# Mutants of a minibinder against Rheinheimera TusC

Target, sulfurtransferase complex subunit TusC from Rheinheimera: MRRAVIIQQHSAWSSSAAREAQDLALALAAAEHQVTLLYRGASVTQLLPLAQPLILKDFTVTQKLFALYDIEQVAVCQQAMAEFQLSANRLRLTVDVLDEPAQRALLDLADFVVVI

Starting minibinder, 89 residues: SPKNILRKTYTRDDYRVKIYSNEEGMVTILLLDIEGLDEDDKDINLPLIIALDFYLSSSKSEIKKTIDKLAKYVDDEDIIDDIKEEYLN

A model of the two together, with the target as the first chain:
């Protein structure tokens, strides 16, 4: 059993990166990895409620699959949450809010890290 | 992680545009729905219409493409013109 951390940096509308990160997370979990998704920077906006939910329906449906695939952890950068004025209890997913030392500890324990 | 700093806010009757940038030269633009905004505790997790980001180092063609995506949702041409003047000139 290997620990994988996928770090995301971009919004869902900017490129295919956010979609690819979600697909990779599910693929690694299906291959019996312990997967953590770590949202940094602008990627925390991927978790906001949407005014027009049909625009990104496939993207948000994939996020609902995280629990089904036993994604180990969904974590967000505390600084990014503060910078974009987001509260964890108003996001579409339950997340762990990690400060810089907690993020470093997470990454130190990972067998591999992918930055998307 | 590079720190994202709020640079500009535009507010209209039913939406808000927030523009951030960081030390890597990434610009992030949030378009937020504020229709029915509760005055008591608002700005936290407003519903998102669209969120866009680009690097200042990207080609002008790619930056314009990103701003044109925003223009499909923002009906005030003065806002779009200001953003284009800032990032395409």
């Amino acid at each position: 059993m290997r620990r994988a951390v996928i770090i995301q940096q971009h919004s869902a509308w900017s490129s295919s990166a956010a979609r690819e990160a979600q697909d990779l997370a599910l693929a690694l979990a299906a291959a019996e990895h312990q997967v953590t998704l770590l949202y940094r920077g602008a990627s925390v906006t991927q978790l906001l409620p949407l005014a027009q939910p049909l625009i990104l329906k496939d993207f948000t449906v994939t996020q609902k699959l995280f629990a089904l695939y036993d994604i180990e952890q969904v974590a967000v950068c505390q600084q990014a949450m503060a910078e974009f004025q987001l509260s964890a209890n108003r996001l579409r997913l339950t997340v762990d809010v990690l400060d810089e030392p907690a993020q470093r500890a997470l990454l130190d324990l990972a067998d591999f890290v992918v930055v998307i | 992680s590079p720190k994202n700093i709020l640079r500009k806010t535009y507010t209209r009757d039913d939406y808000r545009v927030k523009i951030y940038s960081n030390e890597e030269g990434m610009v992030t633009i949030l378009l937020l729905d504020i229709e029915g905004l509760d005055e008591d505790d608002k700005d936290i997790n407003l519903p998102l219409i669209i969120a866009l980001d680009f690097y200042l180092s990207s080609s002008k063609s790619e930056i314009k493409k990103t701003i044109d995506k925003l223009a499909k949702y923002v009906d005030d041409e003065d806002i779009i013109d200001d953003i284009k003047e800032e990032y395409l000139n």

The site on the target comprises a loop spanning Q9–S14, a loop around L48–A51, the helical residues A42, T45, E83 and F84, and a loop running on from Q85. The binder meets it mainly with strands and loops.

All structures and effects described here are model predictions, untested by experiment. Mutations are always in the binder, and each mutant is compared with its parent, the best design up to that point.

## P2R/N4K/D53H

P2R/N4K/D53H gives a much worse predicted binder. In the parent, loop residue P2 grazes target E83, N4 hydrogen-bonds to it, and D53 in strand 4 hydrogen-bonds to target H10, S11 and S14. The mutant cannot be placed reliably on the target, and no single mutation can be blamed.

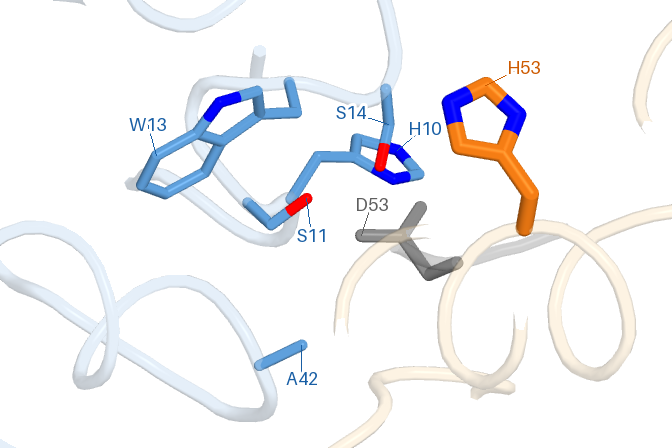
D53H laid onto the parent's pose near target H10, S11 and S14, with the old side chain gray, the new one orange and target residues blue. Throughout, dashed lines are the polar contacts of just the one model drawn; a bond that most other predictions lack is treated as absent in the text.

## M26E/D33Q/L52F

With M26E/D33Q/L52F, the binder is predicted to bind more tightly than its parent. In strand 3, M26 only skims target H10, whereas E26 hydrogen-bonds to it. Q33 and F52 keep their predecessors' contacts with target A51 and W13, respectively, while binder K69 loses a hydrogen bond to the W13 backbone. The new bond may help, but the mutations are not tested separately. All three are carried forward.

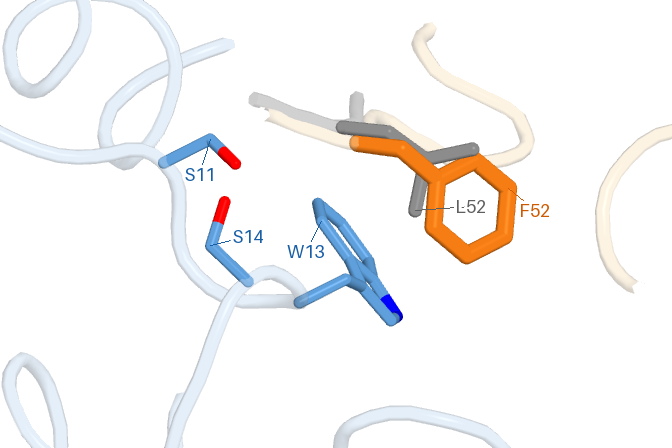
L52F beside target S11, W13 and S14.

## L30A/L32V/Q33I

If the binder carries L30A/L32V/Q33I, its predicted affinity falls sharply. In the parent's strand 3, L30 rests on target T45, L32 brushes target L48 and Q33 meets target A51. No dependable pose emerges for the mutant. Shortening both leucines may remove needed nonpolar bulk, although Q33I could also contribute.

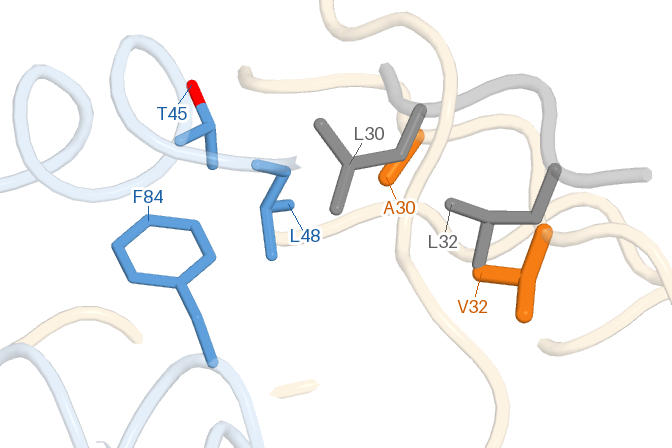
L30A and L32V near target T45, L48 and F84.

## D53T

The sequence containing D53T binds far more loosely in the model. Threonine still hydrogen-bonds to target S14 but loses aspartate's bonds to target S11, and binder E26 loses its bond to target H10. A small, neutral hydroxyl apparently cannot replace a carboxylate that accepts hydrogen bonds from both serines.

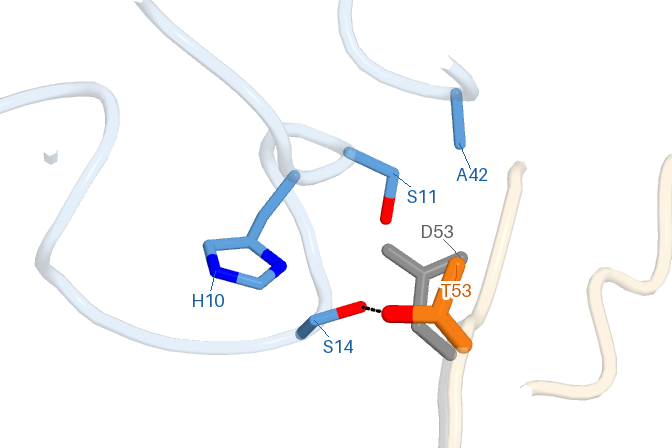
D53T among target H10, S11 and S14.

## E39V

E39V yields a far weaker computed binder. Neither side chain at this loop position touches the target consistently, yet the pose shifts and binder K3 and N4 lose side-chain packing against target E83. Local contacts do not explain the result; an altered loop shape is one possibility.

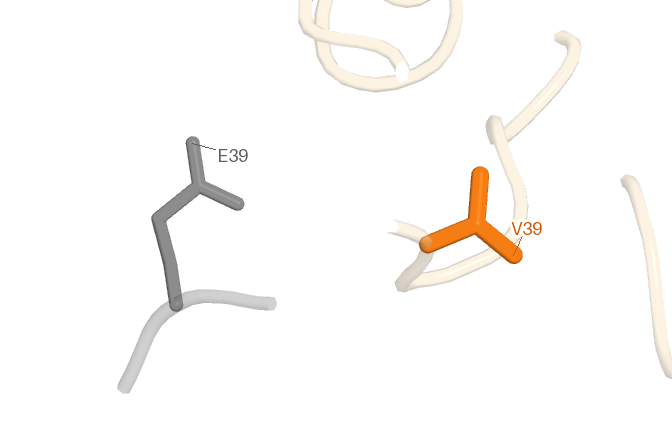
E39V, with the parent laid onto the new pose and no target residue close enough to draw.

## K18T

The K18T mutant is predicted to bind about as tightly as its parent and is not retained. K18, in strand 2, hydrogen-bonds to target Q85, while the shorter threonine makes no lasting contact. That bond appears to contribute little.

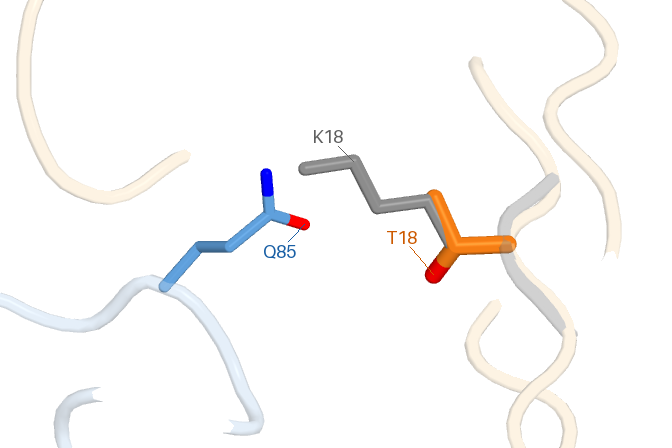
K18T near target Q85.

## L48Y

With L48Y in the binder, affinity is expected to fall. The binder's loop leucine nestles against target W13, L48 and L50, and its backbone pairs with target P49 and A51. Tyrosine lies against target P49–A51 but gives up the backbone hydrogen bonds and the W13 contact. The ring is probably too bulky to let the two backbones align.

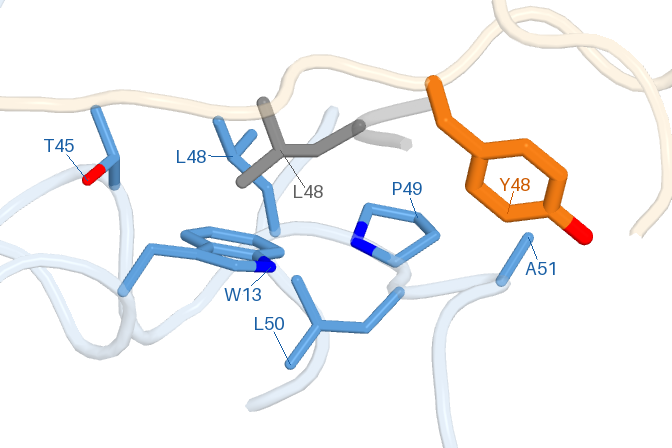
Binder L48Y with target W13, L48, P49, L50 and A51.

## L30R

The sequence with L30R is modelled as binding much more loosely. Leucine in strand 3 sits against target T45; arginine instead reaches target F84 and forms a salt bridge with target E83. The pose shifts, and binder K3 and N4 lose contacts with those same residues. The new charge pair seems a poor exchange for the original nonpolar fit.

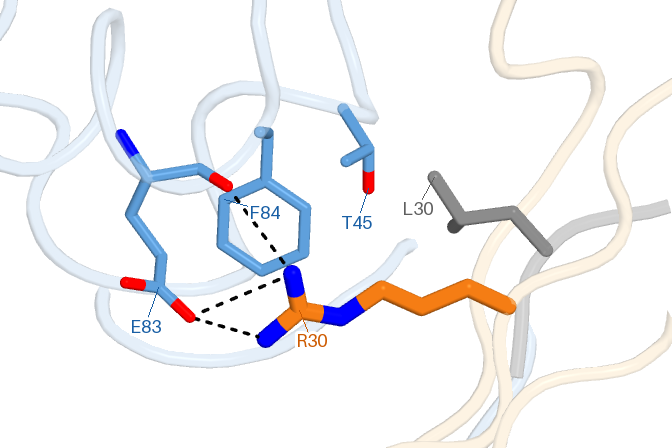
L30R near target T45, E83 and F84.

## Y20F

Y20F produces a better predicted binder and is carried forward. Both rings at this strand 2 position lie against target F84, but phenylalanine lacks the hydroxyl that bonds to target Q85. Binder F52 also loosens from target W13, and D53 loses hydrogen bonds to target S14. These losses do not explain the gain, though a purely nonpolar ring may suit F84 better.

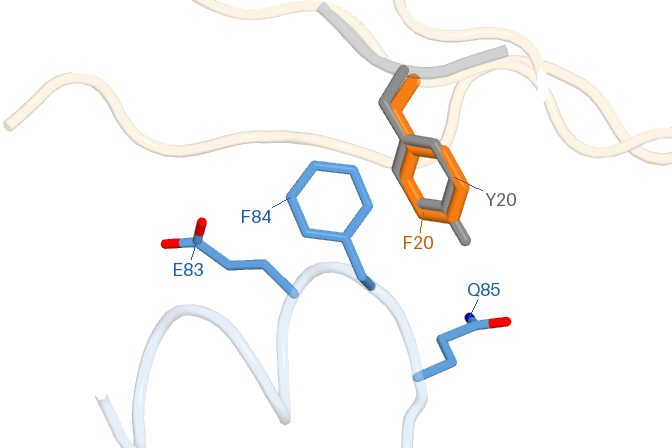
Y20F beside target E83, F84 and Q85.

## I50N

For I50N, predicted binding is tighter than the parent's, and this mutant becomes the new parent. Isoleucine in strand 4 contacts target W13, whereas asparagine only grazes target L56. Elsewhere, binder E26 settles against target H10 and hydrogen-bonds to the S11 backbone, and binder L30 reaches target L48. The benefit may therefore be indirect, through better seating of strand 3.

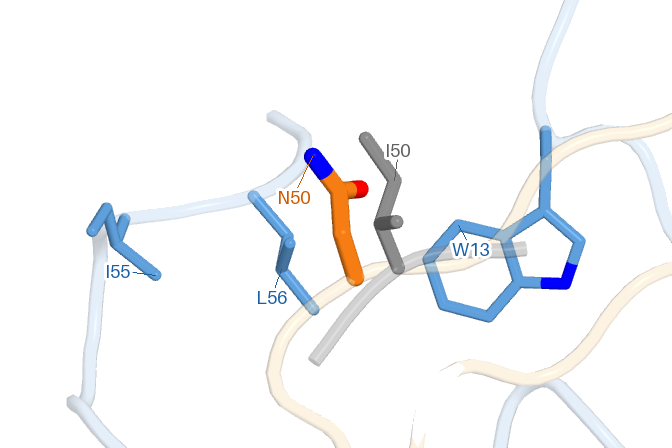
I50N near target W13, I55 and L56.

## N45S/A51G/F52W

Should the binder carry N45S/A51G/F52W, its computed affinity drops steeply. Loop residue N45 lies between target L48, P49 and L86 and hydrogen-bonds to the backbone of target S87 and R90; serine scarcely reaches R90. In strand 4, G51 loses most of alanine's contact with target W13, while W52 gains contact there. The pose shifts, and the individual effects cannot be separated.

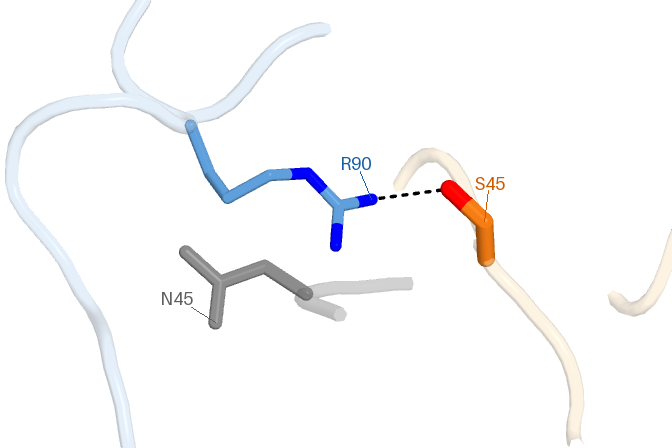
N45S near target R90, with the parent laid onto the new pose.

## T28L

The sequence containing T28L binds more loosely in the prediction. Threonine in strand 3 touches target F84, and leucine extends to target S11 and T45 as well. However, binder E26 loses its hydrogen bonds to target H10 and S11, suggesting that the larger side chain crowds out a more useful interaction.

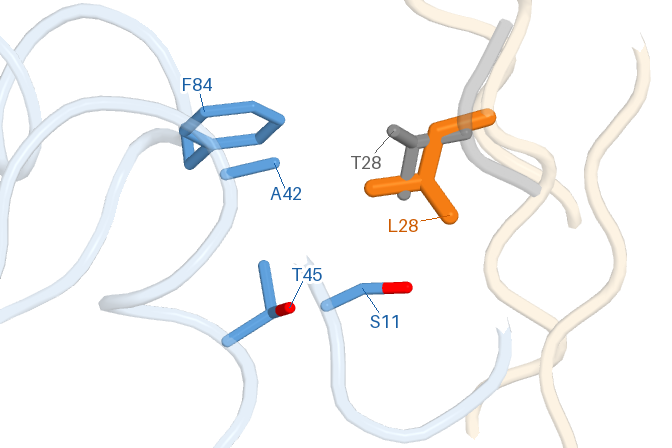
T28L among target S11, A42, T45 and F84.

## E35A/N45F/L46F

E35A/N45F/L46F leaves predicted binding about unchanged, so the parent stays. Of these loop positions, 35 makes no persistent contact in either form, and F46 loses leucine's slight contact with target L48 and P49. F45 rests on target P49 and R90 without asparagine's hydrogen bonds. Aromatic packing may compensate for those bonds, or the mutations may offset one another.

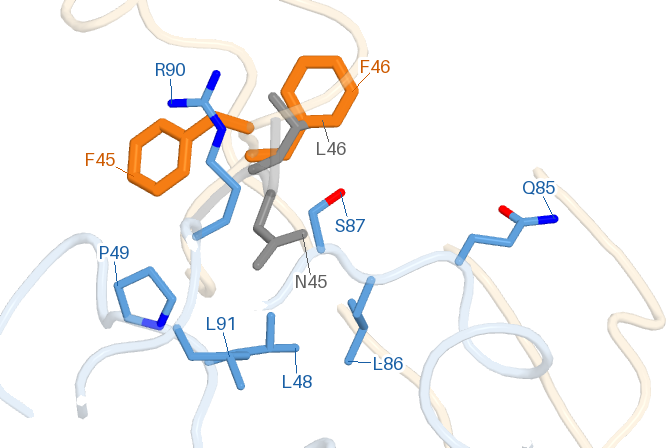
N45F and L46F near target L48, P49, L86, S87 and R90.

## K3R/P47R/D53E

The K3R/P47R/D53E mutant is expected to bind far more loosely than its parent. In the loops, R3 keeps the contact with target E83, and R47 retains proline's contacts while adding a hydrogen bond to the backbone of target L50. D53 bonds to the side chains of target S11 and S14 and the backbone of A12–S14; the longer E53 bonds only to the S11 backbone. That loss is a plausible cause, but it is not isolated.

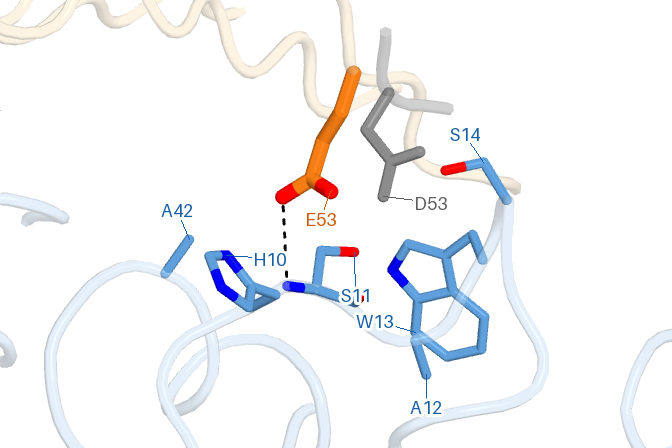
D53E beside target S11, A12, W13 and S14.

## D53H

If the binder carries D53H alone, its predicted affinity falls. Of aspartate's network, only a hydrogen bond from the binder's backbone to target S14 remains, and binder E26 loses its bond to the target S11 backbone. Like threonine, histidine seems unable to substitute for a compact carboxylate.

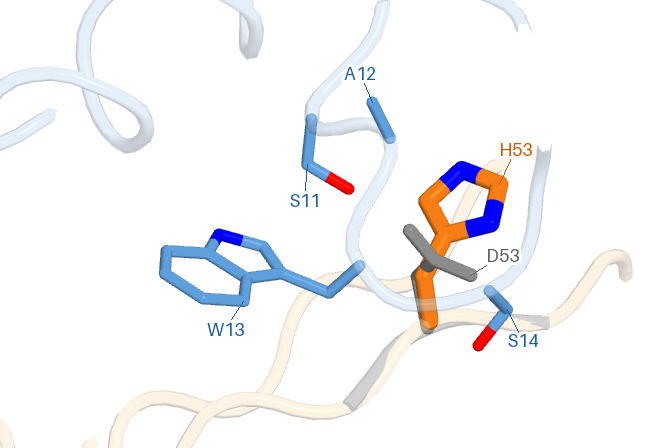
D53H beside target S11, A12, W13 and S14.

## L46V

The sequence containing L46V is computed to bind much more loosely. This loop leucine only brushes target L48 and P49, and valine makes no stable contact. Binder E26 and L30 also lose the contacts they gained with I50N. Since phenylalanine is tolerated here within a triple mutant, valine's small size or β-branching may disturb the loop.

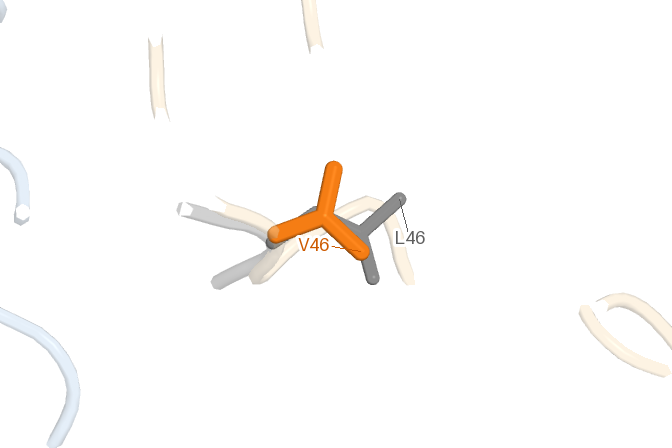
L46V, with no target residue close enough to draw.

## Final design and interface requirements

The best design carries Y20F/M26E/D33Q/I50N/L52F. It has a confidently modelled interface and is predicted to bind far better than the starting design.

Final sequence: SPKNILRKTYTRDDYRVKIFSNEEGEVTILLLQIEGLDEDDKDINLPLINAFDFYLSSSKSEIKKTIDKLAKYVDDEDIIDDIKEEYLN

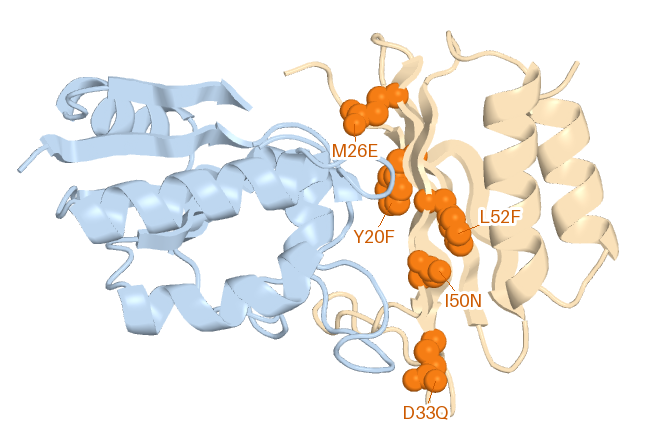
The final complex, with the target pale blue, the binder pale orange and side chains that differ from the start as orange spheres.

At the target's H10–S14 loop, the predictions favor short, acidic D53 as a hydrogen-bond acceptor. E26 bonds alongside it, although its contribution is never isolated, and small T28 appears to leave it room. Nonpolar side chains of suitable size are favored elsewhere: binder L48 against target W13 and L50, with its backbone paired to target P49 and A51; binder L30 against target T45; and binder F20 against target F84. Position 50 does better with polar asparagine than with isoleucine, while hydrogen bonds to target Q85 appear dispensable.

The predictions argue against replacing D53, enlarging binder residues 28 or 48, and placing arginine at 30. They also disfavor valine at loop positions 39 and 46, even though these positions make little or no contact with the target.